# Shaping a minibinder for a JAB domain-containing protein

A phenylalanine in a loop, just past the end of a β-strand, was the most distinctive residue of the site examined here. It belonged to the target, a JAB domain-containing protein from *Candidatus* Methanomassiliicoccus intestinalis.

Target sequence: MNRKRIWAIDVGLIESFNESAKASSPNEFASAMREENGVLTELVFLPGSIGSFTSATVPLHMLPIDFSLAGTVHSHPGYSNRPSDEDLHLFGSFGKVHIITCMPYDITSWRSYDKDGNEIKLEIVDI

Starting minibinder, 70 residues: DEEEEKKIFKEIALSLIQFLKDQKNYLKRLKKKRRKRKLRLSLRRLAKEFVRNSKYFDDELYDQFLSVLN

The predicted pose of the binder on its target:
Amino acid sequence: MNRKRIWAIDVGLIESFNESAKASSPNEFASAMREENGVLTELVFLPGSIGSFTSATVPLHMLPIDFSLAGTVHSHPGYSNRPSDEDLHLFGSFGKVHIITCMPYDITSWRSYDKDGNEIKLEIVDI
Amino acid sequence: DEEEEKKIFKEIALSLIQFLKDQKNYLKRLKKKRRKRKLRLSLRRLAKEFVRNSKYFDDELYDQFLSVLN
Repeated sequence: MNRKRIWAIDVGLIESFNESAKASSPNEFASAMREENGVLTELVFLPGSIGSFTSATVPLHMLPIDFSLAGTVHSHPGYSNRPSDEDLHLFGSFGKVHIITCMPYDITSWRSYDKDGNEIKLEIVDI
Repeated sequence: DEEEEKKIFKEIALSLIQFLKDQKNYLKRLKKKRRKRKLRLSLRRLAKEFVRNSKYFDDELYDQFLSVLN
């Protein structure tokens, strides 16, 4: 495995973003994600304007994000985890890996994408 | 410019406080002990990093922040 690339996701992170999505439903949940050694590990706060993918003007130096920011996750209130055109535009502008989860918000209901919107496969690990 | 930057910071800080509140409520419902511990540590790290990087923190926001972290 190339340790510079995002290749895996911790099962705990999947549980966390799905529980957050359930708690937020029918509103969308959005967050950034931190990585360690190519493994997505934990949620990181993302302000609503960035979390909605609508602002490139929020000063990043004001955020508690750092070099570990690997990408984003957000939820859809329906049963589709496929990106909209707006999602695709923002994937190209921000982050390396992007996850969309959808109903029923479980271990099988999410998909991951690269910055170009191509679906990518992440291994699920337990760390 | 400084006034606008301070306004943006306050909005970010309030959003962070709400995010921490929602995560704390999730933490209370989390059944697995290992996951609960990891989440608690993650939330504390996030709060500490935000405080460390903030030059516009005022007393009112600080009090709200403390109430969530308690």

Each variant carried one substitution in the binder and was compared with the current lead, the best design up to that point. All structures and binding outcomes were computed rather than measured.

## 1. Arg35→Tyr

Arg35→Tyr, in the second helix, was predicted to make the binder bind worse. The substitution traded a positive charge for an aromatic ring, but neither design could be placed reliably on the target, so contacts offered no explanation. The starting design remained the lead.

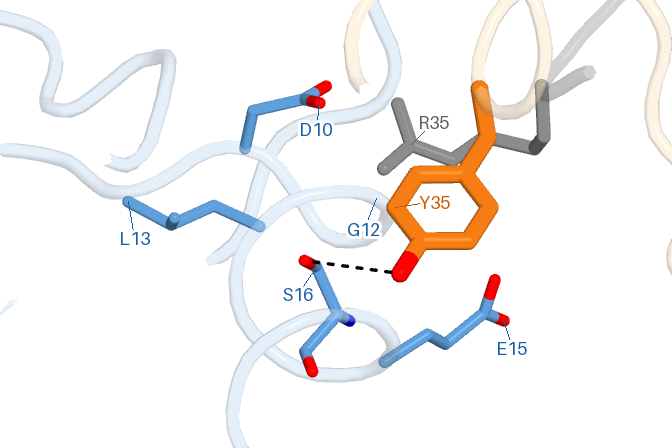
Arg35→Tyr, with the old side chain in gray, the new one in orange and target residues, including Asp10, Gly12 and Glu15, in blue. Each close-up shows one of several predicted models, with close polar atoms joined by dashes; some don't hold up in repeat predictions, and the text doesn't count them.

## 2. Asp22→Val

Following Asp22→Val in the first helix, the target was expected to be bound better than by the current lead. A credible binding arrangement now emerged, with Val22 resting against Ala23 in a target helix. A small hydrophobic side chain plausibly suited that methyl group better than a carboxylate, particularly with the target's acidic Glu19 nearby. Val22 was carried forward.

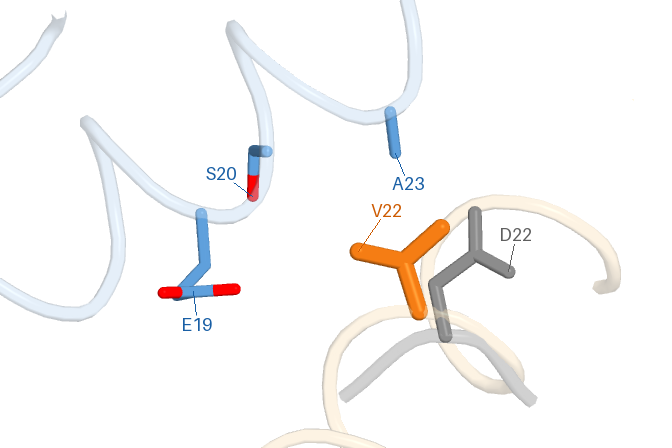
Asp22→Val beside target Glu19, Ser20 and Ala23, with the old binder superimposed on the new pose.

## 3. Ser15→Glu

Ser15→Glu, in the first helix, left the binder's predicted hold about as it was. Serine had only grazed target Phe45, Ser49 and Ile50. Glutamate lay against Phe45 and Ile50 and hydrogen-bonded to the backbone of target Gly48. These closer contacts brought no evident advantage, and the lead kept its serine.

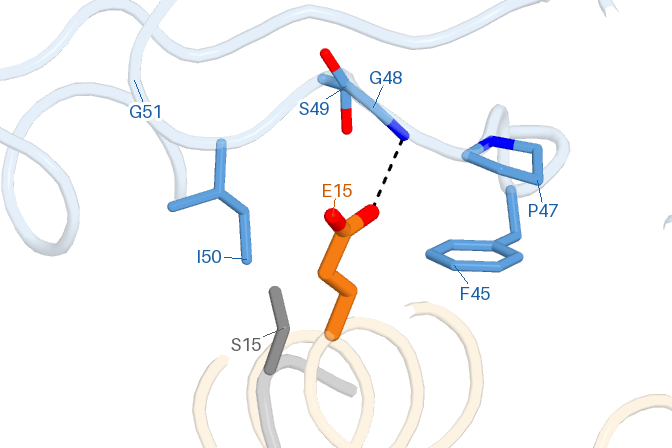
Ser15→Glu with target Phe45, Gly48, Ser49 and Ile50.

## 4. Phe19→Ile

Relative to the current lead, Phe19→Ile made the design a poorer binder in the prediction. From the first helix, the phenylalanine had nestled against target Phe29, Leu43 and Phe45; with isoleucine, the complex lost its well-defined arrangement. Hydrophobicity alone seemed insufficient, perhaps because spanning this patch required the reach and flat face of a ring. Phe19 was retained.

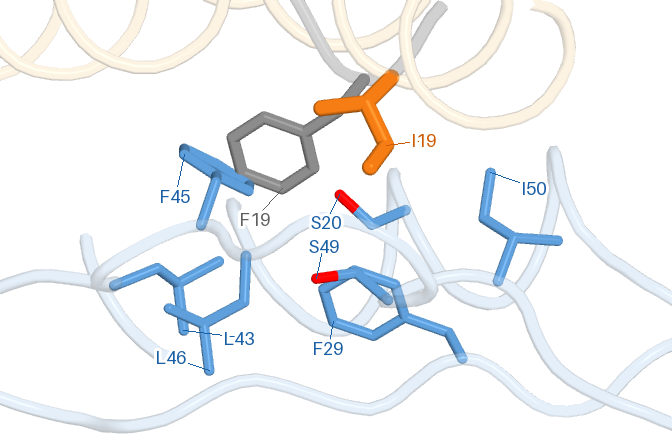
Phe19→Ile with target Phe29, Leu43 and Phe45.

## 5. Ser42→Asn

With Ser42→Asn in the second helix, the binder was predicted to bind much as before. Serine had hydrogen-bonded to target Glu42, whereas asparagine leaned on that residue and bonded to the backbone of target Leu43. Binder Phe9 and Val22 also gained contact with target Met62 and Ser20, respectively. The changes apparently balanced out, and Ser42 stayed.

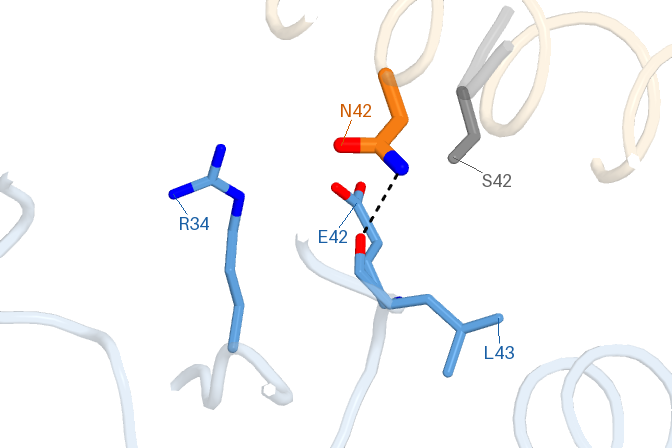
Ser42→Asn with target Arg34, Glu42 and Leu43.

## 6. Arg45→Phe

Following Arg45→Phe in the second helix, the target was modelled as bound about as well as by the current lead. Arginine had formed a salt bridge with target Glu42 while pressing against the like-charged target Arg34. Phenylalanine found no lasting partner, and the binder shifted. Its Tyr26 reached target Gly12, but its Phe19, Val22 and Gln23 parted from target Phe29, Ala23 and Ser20, respectively. Relief of repulsion may have offset those losses. Arg45 was kept.

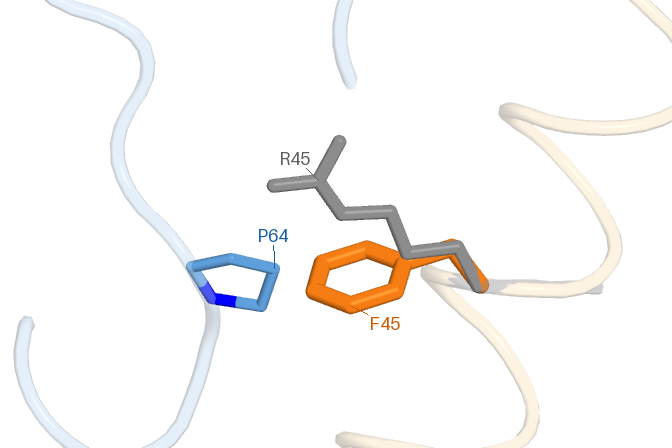
Arg45→Phe with target Pro64, the old binder superimposed on the new pose.

## 7. Leu46→Gln

Leu46→Gln, in the second helix, left the predicted hold far tighter than that of the current lead. Leucine had simply rested on target Val44 and Phe45. Glutamine preserved the Val44 contact and added hydrogen bonds to the backbone of target Leu43 and Phe45. Elsewhere, binder Phe9 settled against target Met62, Gln18 against target Ile50, and Val22 against target Ser20.

An exposed strand edge offers unpaired backbone groups, which leucine cannot satisfy. Glutamine's amide both donates and accepts hydrogen bonds, so it probably fixed the helix in register with this strand. The variant became the lead.

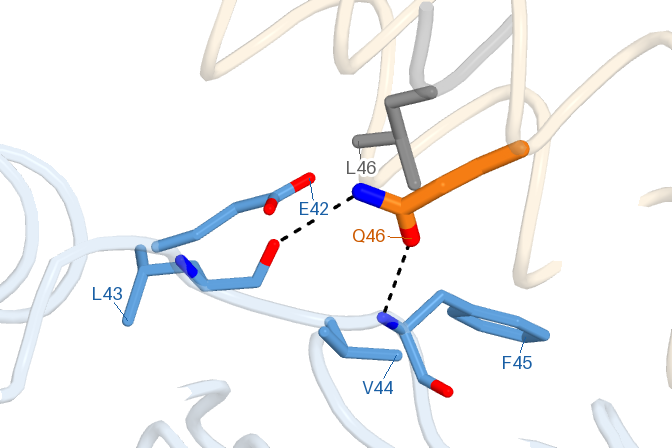
Leu46→Gln alongside target Glu42, Leu43, Val44 and Phe45.

## 8. Ile8→Thr

Relative to the new lead, Ile8→Thr gave a roughly equivalent predicted binder. This first-helix position had only brushed target Thr57 and Pro59, and threonine met target Met62 just as lightly. Binder Phe9 and Ile12 lost contact with target Met62 and Val58, and binder Lys38 lost its hydrogen bond to the backbone of target Ile127, all at little apparent cost. Ile8 remained.

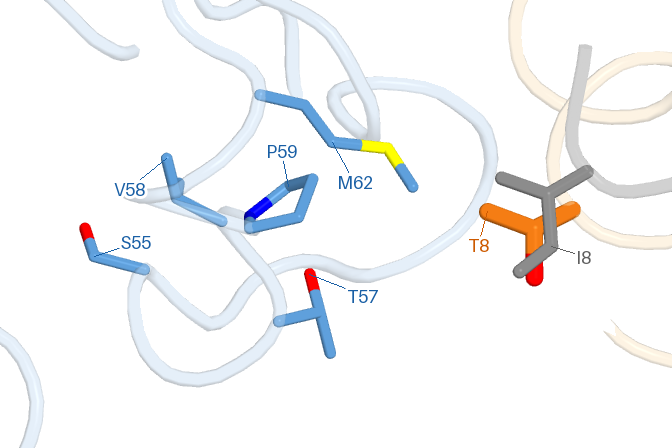
Ile8→Thr near target Thr57, Pro59 and Met62.

## 9. Arg35→Glu

Arg35→Glu made little difference to computed binding. In the current lead, arginine formed salt bridges with target Asp10 and Asp126; glutamate engaged nothing consistently. The bridge from binder Lys32 to Asp126 also disappeared, as did the contact of binder Val22 with target Ala23. Tolerance of a charge reversal suggested that these ion pairs contributed little, perhaps because water competed for them. The lead was unchanged.

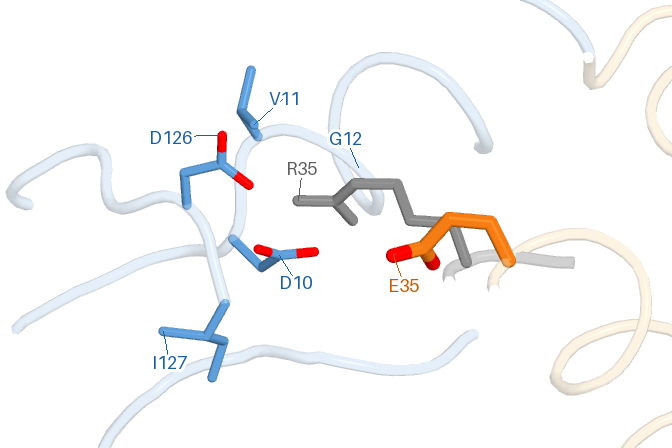
Arg35→Glu near target Asp10, Asp126 and Ile127.

## 10. Ser15→Ile

Following Ser15→Ile, the target was expected to be bound about as well as before. Serine by now touched target Phe45 and hydrogen-bonded to the Gly48 backbone. Isoleucine kept Phe45 and reached target Phe53, but gave up the hydrogen bond, while binder Gln18 left target Ile50. Nonpolar contact may have compensated for these losses. The substitution was not adopted.

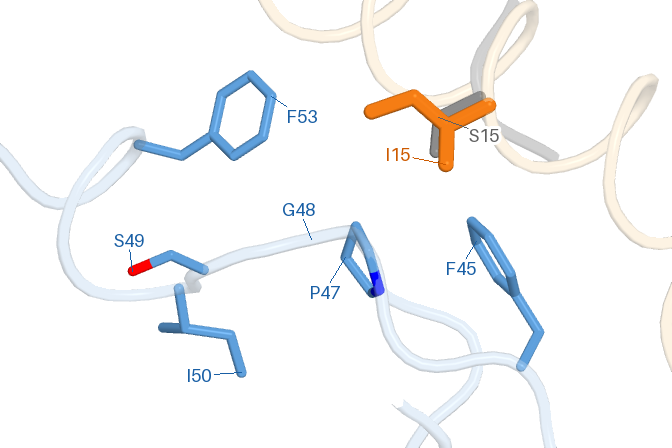
Ser15→Ile with target Phe45, Gly48, Ile50 and Phe53.

## 11. Gln18→Glu

Gln18→Glu, in the first helix, left the modelled hold essentially unchanged. Glutamine had lain against target Ile50, whereas its charged counterpart made no persistent contact, and binder Ile12 separated from target Val58. Both interactions therefore appeared dispensable. Gln18 stayed.

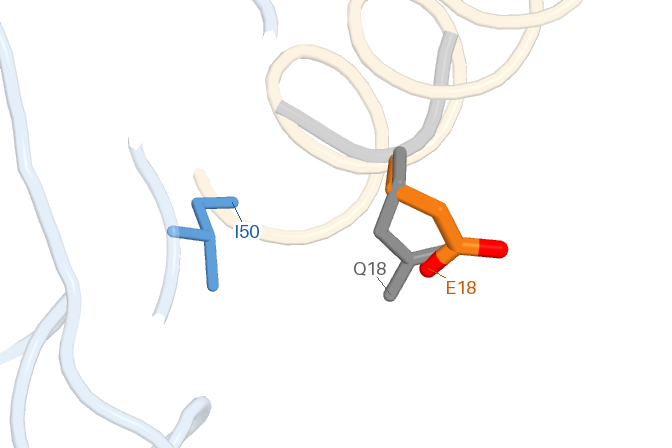
Gln18→Glu beside target Ile50.

## 12. Arg35→Ser

Relative to the current lead, Arg35→Ser produced a binder of similar predicted strength. The short, neutral side chain forfeited the salt bridges to target Asp10 and Asp126, and binder Arg34 lost its hydrogen bond to the backbone of target Ile127. As with glutamate, this pose seemed not to depend on a positive charge here. Arg35 was retained.

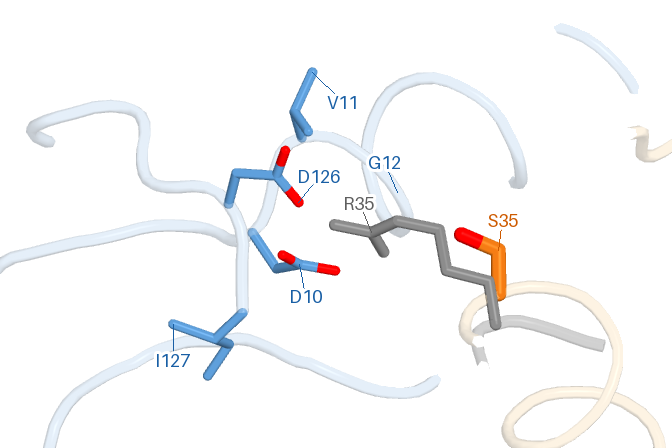
Arg35→Ser near target Asp10, Asp126 and Ile127.

## 13. Ile8→Asn

With Ile8→Asn, the design was predicted to bind much as the current lead did. The glancing contacts with target Thr57 and Pro59 vanished, and binder Phe9 again left target Met62. Together with the threonine variant, this suggested that position 8 was peripheral. The lead stood.

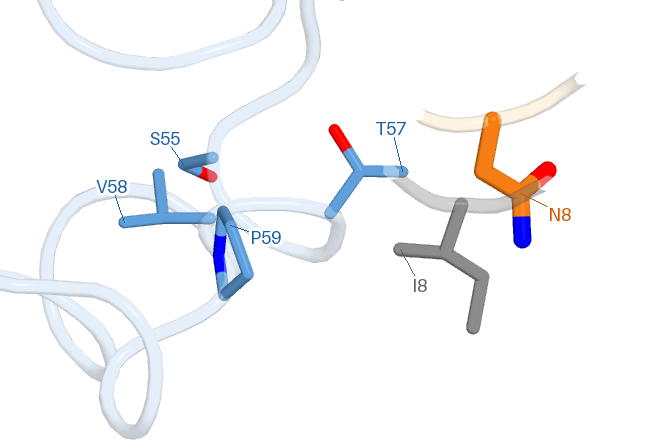
Ile8→Asn near target Ser55, Thr57, Val58 and Pro59.

## 14. Phe9→His

Following Phe9→His in the first helix, the target was predicted to be bound better than by the current lead. Phenylalanine had rested on target Met62, yet the smaller, more polar histidine had no stable partner. Binder Ile12 also lost target Val58, and binder Lys38 its bond to the backbone of target Ile127. The contacts did not explain the gain. His9 was carried forward.

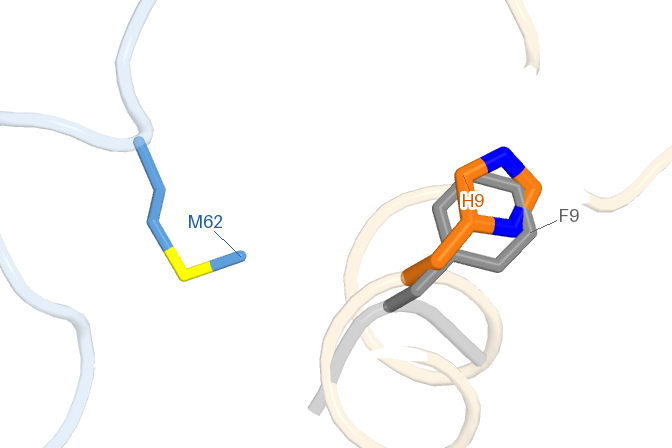
Phe9→His beside target Met62.

## 15. Ser15→Glu

Ser15→Glu, now in a lead containing Gln46 and His9, left the predicted hold tighter. Like serine, glutamate touched target Phe45 and hydrogen-bonded to the Gly48 backbone. The new contacts lay elsewhere along the first helix: binder Ile8 met target Pro59, His9 met target Met62, and Gln23 bonded to the backbone of target Ser16.

Glutamate may thus have helped to seat the whole helix. Since the same substitution had been neutral in variant 3, its value apparently depended on the surrounding sequence. Glu15 joined the lead.

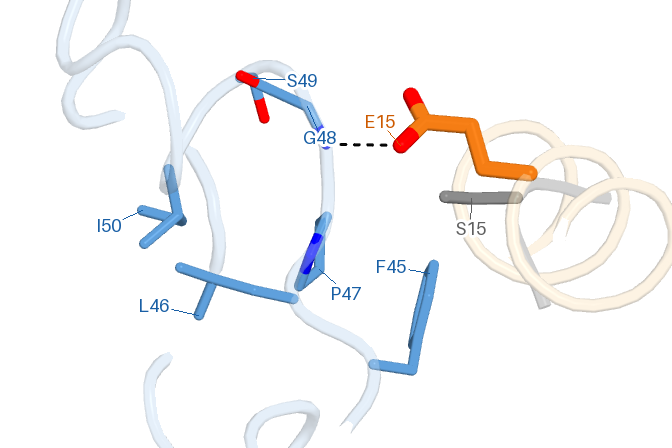
Ser15→Glu with target Phe45, Pro47, Gly48 and Ile50.

## 16. Tyr56→His

Relative to the current lead, Tyr56→His gave a comparable binder in the prediction. The tyrosine, in a binder loop, had merely skimmed target Met62, so there was probably little to lose when histidine made no regular contact. Tyr56 was kept.

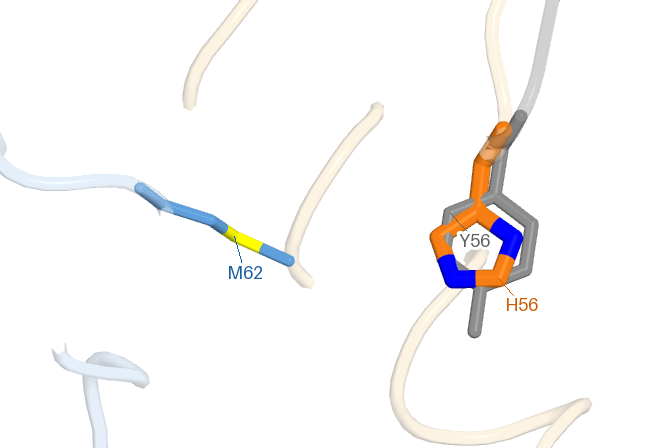
Tyr56→His near target Met62.

## The resulting design

The best design was variant 15, which combined Phe9→His/Ser15→Glu/Asp22→Val/Leu46→Gln. It was predicted to bind far better than the starting design, through a confidently modelled interface.

Final sequence: DEEEEKKIHKEIALELIQFLKVQKNYLKRLKKKRRKRKLRLSLRRQAKEFVRNSKYFDDELYDQFLSVLN

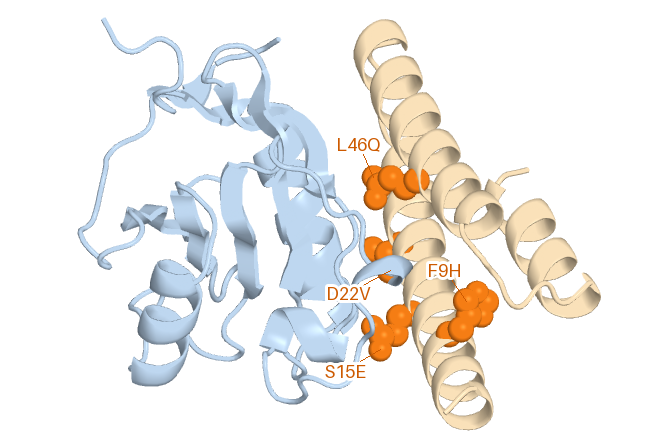
The final complex, with the target in pale blue, the binder in pale orange and side chains differing from the start as orange spheres.

## What the target wanted from a binder

The predictions favored a hydrophobic center around target Phe45, supplied by binder Ile12, Leu16 and an aromatic Phe19 that also reached target Phe29 and Leu43. Beside it they favored polar side chains able to bond to the target backbone: above all glutamine at position 46 and, in the later background, glutamate at 15. Along the target helix, small nonpolar Val22 was preferred to aspartate, with binder Gln23, Tyr26 and Arg29 adding polar contacts that were not tested directly. Histidine was preferred at position 9, for unclear reasons.

Binder positions 8, 18, 42, 45 and 56 tolerated the substitutions tried. So did position 35 once a pose was established, although tyrosine there had fared worse in the starting design. The predictions argued against an acidic residue at 22, a smaller aliphatic residue in place of the ring at 19, and a purely hydrophobic side chain at 46.